Fitting a helical minibinder to S-adenosylmethionine decarboxylase

A protein surface that mixes greasy side chains with histidines, hydroxyls and charges poses a chemical problem: a binder must cover the nonpolar parts without stranding polar groups away from water. Here that surface lies mainly on the strands of S-adenosylmethionine decarboxylase proenzyme from Enterobacterales, and a 74-residue minibinder meets it with two helices. All structures and binding effects below are computed predictions, not experimental findings.

Target sequence: MLTDKKDSSGFSFNGNHVFAEFYGVEDSLLNDENYLSEIMRNAVEVCGATILNETSHKFYPEGVTTLLLLSESHASIHTYPSHTAAFVDIFTCGDCDPKVAIQQIEKALKPKKVHSTCIIRGETNND

Starting binder: GEEEEELEEEERNLIAFIRIIRRMLRFLRELLRQNPGNEDIRLNYENYRAAEHYAITQLREVRRRRREAEEAAQ

Structure prediction before any mutation:
Amino acid sequence: MLTDKKDSSGFSFNGNHVFAEFYGVEDSLLNDENYLSEIMRNAVEVCGATILNETSHKFYPEGVTTLLLLSESHASIHTYPSHTAAFVDIFTCGDCDPKVAIQQIEKALKPKKVHSTCIIRGETNND
Amino acid sequence: GEEEEELEEEERNLIAFIRIIRRMLRFLRELLRQNPGNEDIRLNYENYRAAEHYAITQLREVRRRRREAEEAAQ
């Protein structure tokens, strides 16, 4: 008999949601929409996610937002070149570890400082 | 013409972008309710809100320019 190892609703309610802040990133990288898309796609593919859709927008005068829709999850990056900062959130279901994706993004962006927080979602209770 | 085609494509791209942003906002709004005072979640939510606001403003401008281009083509 199958127990509580999987989500019970057909949505991916169990997963890890990582929020990461990258500081001290070269501003030219943070304005390069194509490069940011490649970084984000590579990061989620390395952790085993399947990308269903991608949308991005480059803001005037600066900054990029890229969103990846994954099977039952998502990944995003929002950049602020004049602050040399990027903000990433990645929610992945069971099969992927978003910390692996964050490590890939860190290698590509080469920030001077990273702050990250992970929240376990779905079956989390306030105990 | 070509200008009208470019504006149509831009409008479609903005609509798709806003739709996905709004899905993420609903998701994050719920997460904020469950985790009041979490600054990492709130900052992330604000980033999505800013992206939505800017994209909506651009969409309104694109729609205005399309109407003007149609009038000028008469």

Each variant is made from the parent sequence, meaning the best design so far.

Is the F17T/N44R variant predicted to bind less well than the parent sequence? Binder Phe17, on the first helix, rests against target Thr55, Ser56, His57 and Thr65. Binder Asn44, on the second, meets target Phe19 and Asp89.

Result: Yes, far less well, and both mutations are dropped. No reliable bound arrangement emerges, and their separate effects cannot be told apart.

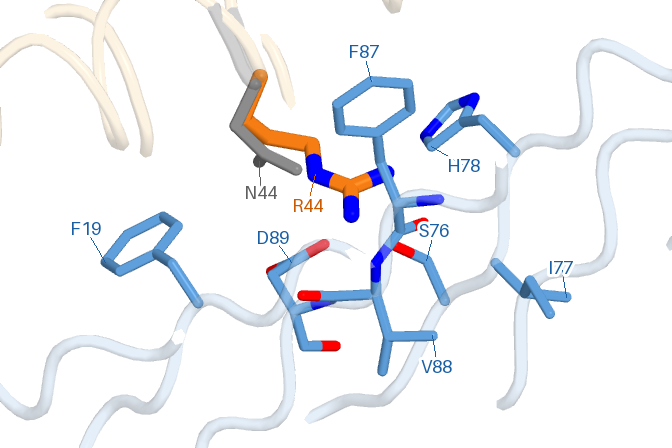
N44R overlaid on the parent pose, with the old side chain gray, the new one orange, and target residues including Phe19 and Asp89 blue. Only one of the repeated predictions is pictured each time, with dashes for its possible hydrogen bonds; only those that persist from model to model count as bonds in the text.

Would F17H alone, changing the ring that lies on target Thr55 through His57, hurt binding?

Result: Yes, it is predicted to hurt badly, so binder Phe17 stays. The variant cannot be placed with confidence. Histidine is smaller and more polar, which suggests that this patch needs a hydrophobic ring.

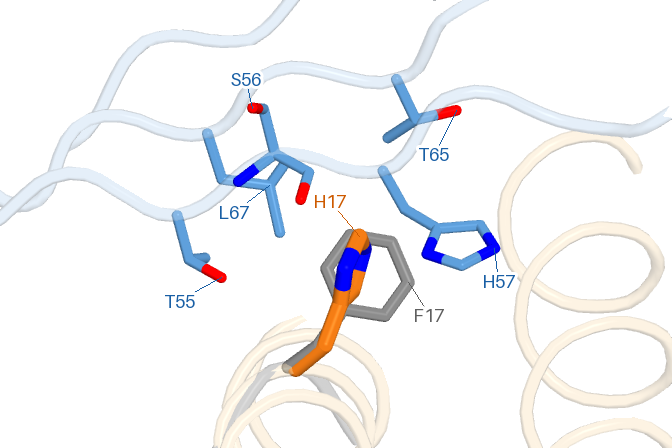
F17H overlaid on the parent pose, near target Thr55, His57 and Thr65.

Is M24F likely to harm the interaction? Binder Met24, on the first helix, touches target His74.

Result: No, it should help greatly, and this variant becomes the parent sequence. Binder Phe24 keeps that contact and adds target Phe11, Leu67, Leu68 and Leu69, while binder Ile20 reaches target Asn53. The broad, rigid ring probably fills a hydrophobic patch that methionine leaves partly uncovered.

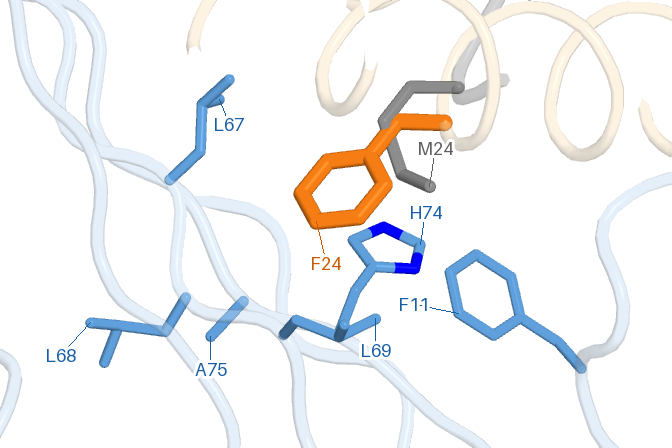
M24F among target Phe11, Leu67, Leu68, Leu69 and His74.

If we introduce Y48R, should we expect improvement? Binder Tyr48, on the second helix, hydrogen-bonds to target Ser76 and Asp89 and lies against target His78.

Result: No, expect a steep decline, so the parent sequence stands. Arginine keeps a bond to target Ser76, adds one to the Phe87 backbone and forms a salt bridge with Asp89, but loses the ring's packing. The polar links apparently cannot repay that loss and the cost of burying a charge.

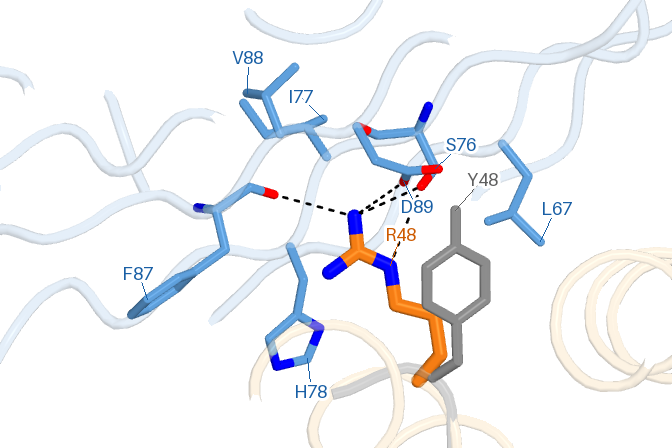
Y48R beside target Ser76, His78, Phe87 and Asp89.

Is F24L/D40E likely to gain or lose affinity? Binder Phe24 covers the target's leucine patch, while binder Asp40, on the second helix, touches target Phe19 and Thr117 near the similarly charged Glu21.

Result: Likely to lose a great deal, and neither mutation is kept. The complex has no dependable pose. Leucine may underfill the patch, but the longer acid could also be responsible.

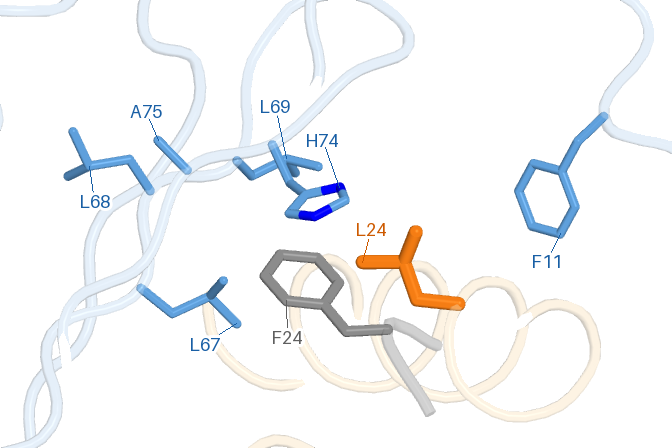
F24L with target Phe11, Leu67, Leu69 and His74.

Is D40A, which removes the binder's acid from beside target Glu21 and Thr117, predicted to weaken binding?

Result: Yes, sharply, and it is discarded. No trustworthy pose is found, although removing a repulsion might seem helpful. The parent's contacts do not explain this result.

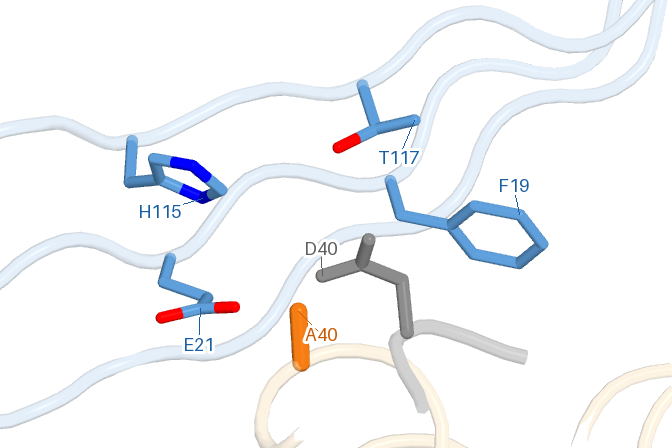
D40A near target Phe19, Glu21, His115 and Thr117.

Would F27D/Q58E hurt how the binder sticks? Binder Phe27, on the first helix, contacts target Phe11, His17, His74, Phe91 and Arg121. Binder Gln58, on the second, only grazes target His57.

Result: No, it is predicted to help, and both mutations enter the parent sequence. Binder Asp27 forms a salt bridge with target Arg121, and binder Glu58 hydrogen-bonds to target His57 and the Tyr60 backbone. Binder Leu43 gains contact with target Glu21, while binder Leu31 loses target His17. The new polar pairings may outweigh the lost aromatic packing, though neither mutation can be credited alone.

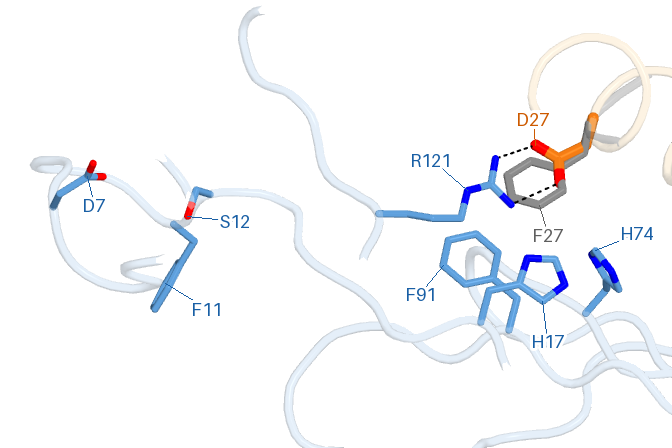
F27D among target Phe11, His17, His74 and Arg121.

Is F24T/L31Q likely to damage the interaction? Binder Phe24 sits on target Leu67 through Leu69 and His74, and binder Leu31, farther along the helix, on target Phe19 and Arg121.

Result: Yes, it likely does severe damage, and the parent sequence is retained. The binder's placement becomes uncertain, plausibly because two hydrophobic contacts turn polar at once.

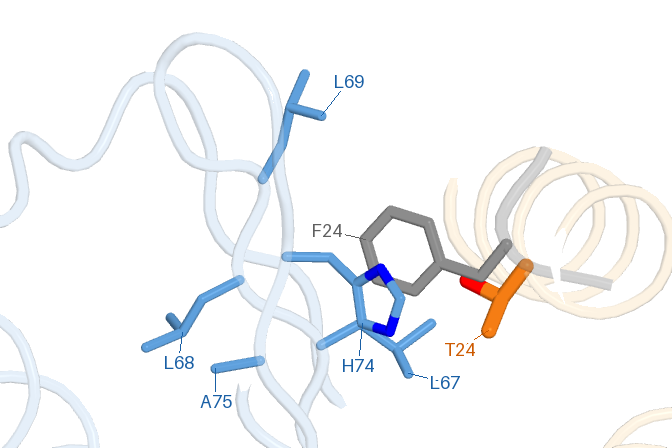
F24T overlaid on the parent pose, by target Leu67, Leu69 and His74.

Should we expect F17N/I41M to improve the binder? Its Phe17 now spans target Thr55 through His57, Phe59, Thr65 and Leu67, and its Ile41, on the second helix, touches target Phe19.

Result: No, expect a large decline, and neither is carried forward. No convincing complex forms in the model. Another polar replacement for binder Phe17 is the likely cause, although methionine may contribute.

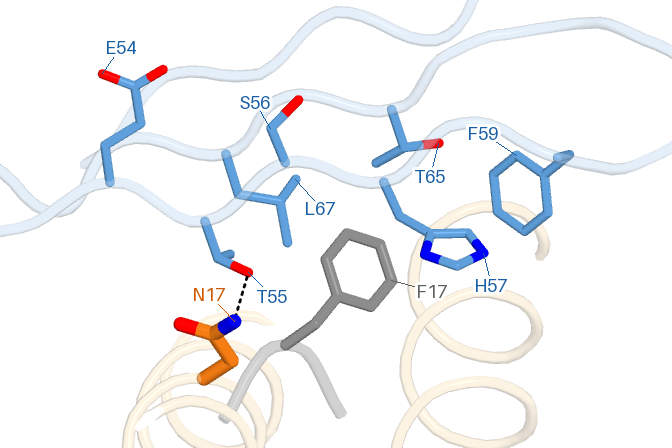
F17N with target Thr55, His57, Phe59 and Leu67.

Is Y48H likely to gain or lose affinity? In the current parent sequence, binder Tyr48 hydrogen-bonds to target His74, Ser76 and Asp89 and leans on His78.

Result: Likely to gain, and the mutation is kept. Binder His48 hydrogen-bonds to target Ser76 and His78 and still packs against the latter. Target His74 now bonds with binder Asp27 and touches binder Leu28. A compact polar ring may let the first helix settle in while preserving some packing that arginine loses.

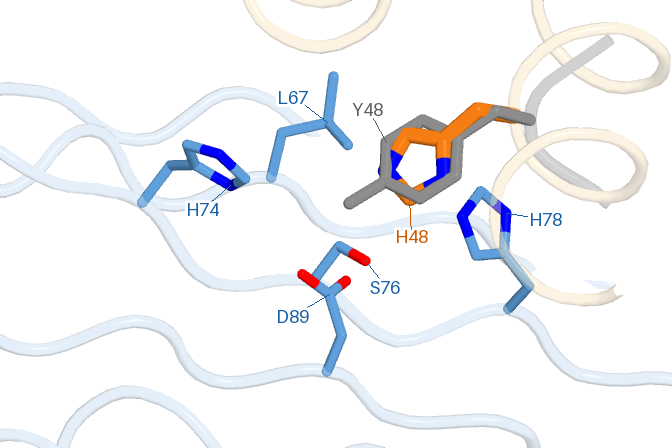
Y48H among target His74, Ser76, His78 and Asp89.

Is the A51E variant expected to bind less well than the parent sequence? Binder Ala51, on the second helix, tucks against target Phe59 and Thr65.

Result: Yes, far less well, so alanine stays. Glutamate adds hydrogen bonds to target Thr65 and His78, but binder Phe24 trades target Leu68 for Ser76, and binder Leu28 leaves target His74. A larger, charged group in this tight space probably costs hydration and shifts the fit.

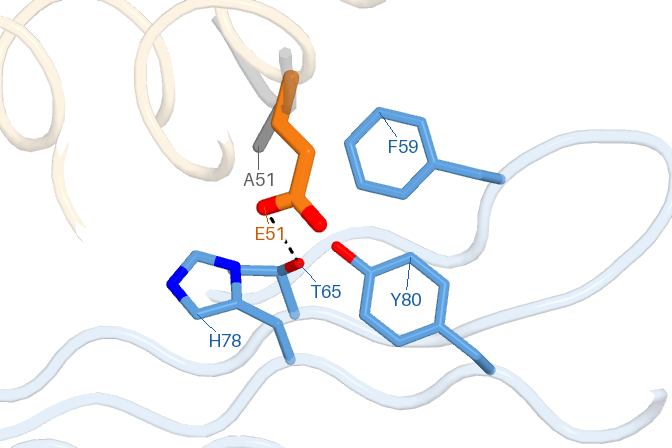
A51E beside target Phe59, Thr65 and His78.

Would L43I/N44S hurt binding? Binder Leu43 touches target Glu21 and Phe87, while binder Asn44 touches target Phe19 and hydrogen-bonds to Asp89.

Result: No, likely no real effect, and the parent sequence stays. Isoleucine still reaches target Phe87, and serine keeps the Phe19 contact and Asp89 bond, which may be enough despite small shifts elsewhere.

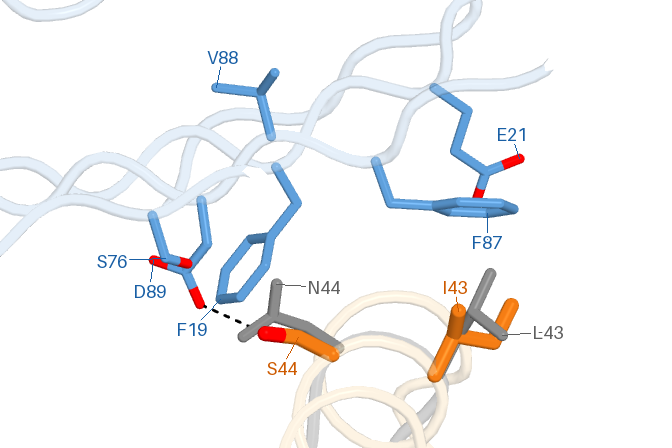
L43I/N44S with target Phe19, Glu21, Phe87 and Asp89.

Is N44F, replacing that same binder asparagine beside target Phe19 and Asp89, likely to hurt?

Result: No, the interaction probably stays about the same, and the mutation is not adopted. The ring spreads over target Phe19 through Glu21 and Phe87 through Asp89. That added packing perhaps just offsets the lost hydrogen bond and lost first-helix contacts.

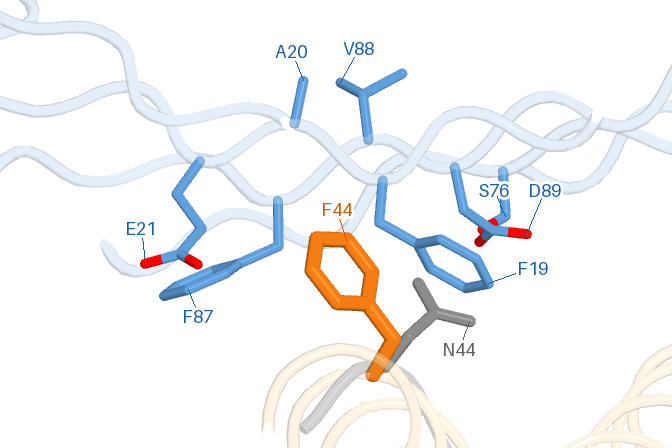
N44F near target Phe19, Glu21, Phe87 and Asp89.

If we introduce N38R, should the binder improve? Its Asn38, in the loop between the helices, only brushes target Ile119.

Result: No, expect no meaningful change, so asparagine remains. Arginine merely skims target Thr117 through Ile119, and binder Asp40 moves its hydrogen bond from target His115 to Thr117. The position seems too peripheral to matter much.

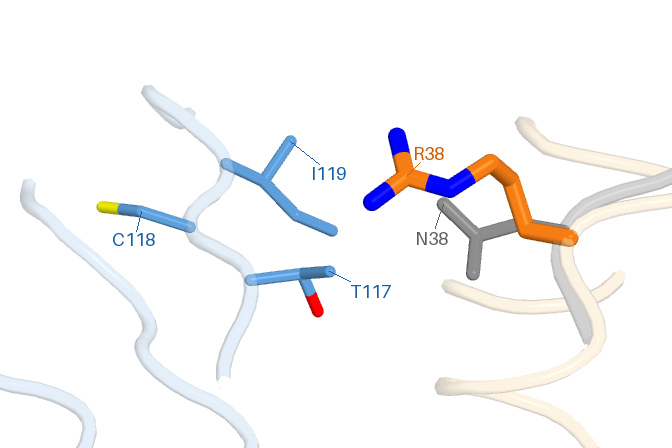
N38R beside target Thr117, Cys118 and Ile119.

Is I21R/E58F likely to gain or lose affinity? Binder Ile21, on the first helix, rests on target Leu67, and binder Glu58 hydrogen-bonds to target His57.

Result: Likely to lose heavily, and both are rejected. The model gives no reliable placement. A charge against leucine, the lost hydrogen bond, or both could account for this.

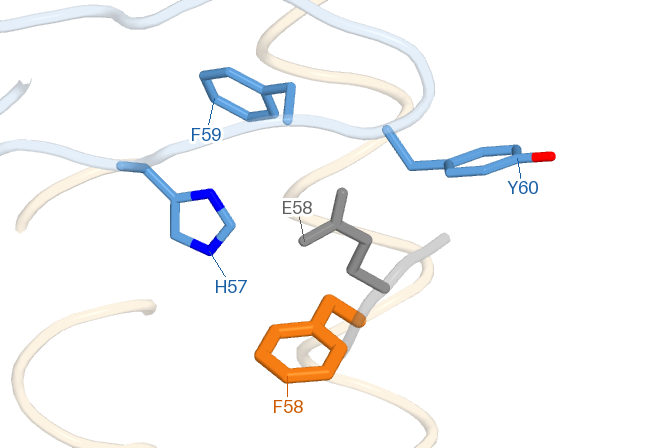
E58F with target His57, Phe59 and Tyr60.

Is the E30F variant predicted to bind less well? Binder Glu30, on the first helix, has no persistent target contact.

Result: No, about as well, and the parent sequence is unchanged. The ring makes only glancing contact with target Phe13 and Arg121, probably burying too little surface to help.

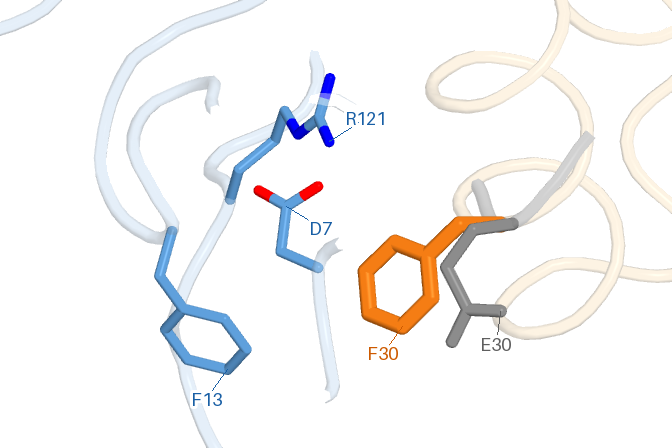
E30F near target Asp7, Phe13 and Arg121.

The best design overall carries M24F/F27D/Y48H/Q58E. It is predicted to bind far better than the starting binder, with a confidently modelled interface.

Final binder: GEEEEELEEEERNLIAFIRIIRRFLRDLRELLRQNPGNEDIRLNYENHRAAEHYAITELREVRRRRREAEEAAQ

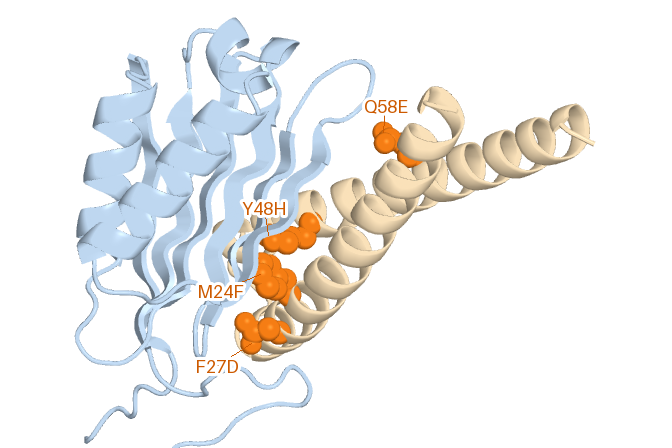
The final complex, with the target pale blue, the binder pale orange and the mutated side chains as orange spheres.

The predictions favor a hydrophobic first helix anchored by two phenylalanines: binder Phe17 on target Thr55 through His57, and binder Phe24 on target Phe11, Leu67 through Leu69 and His74. Binder Ile21 and Leu31 add nonpolar packing, though neither is tested alone. Around these anchors, the predictions favor a compact polar ring at binder position 48, a small side chain at 51, aspartate at 40 and, as a pair, acids at 27 and 58 facing target Arg121 and His57.

Binder positions 30, 38, 43 and 44 tolerate some change without predicted gain. The changes to avoid are polar replacements for the hydrophobic anchors, arginine at 48 and glutamate at 51, even where the model shows a new salt bridge or hydrogen bond.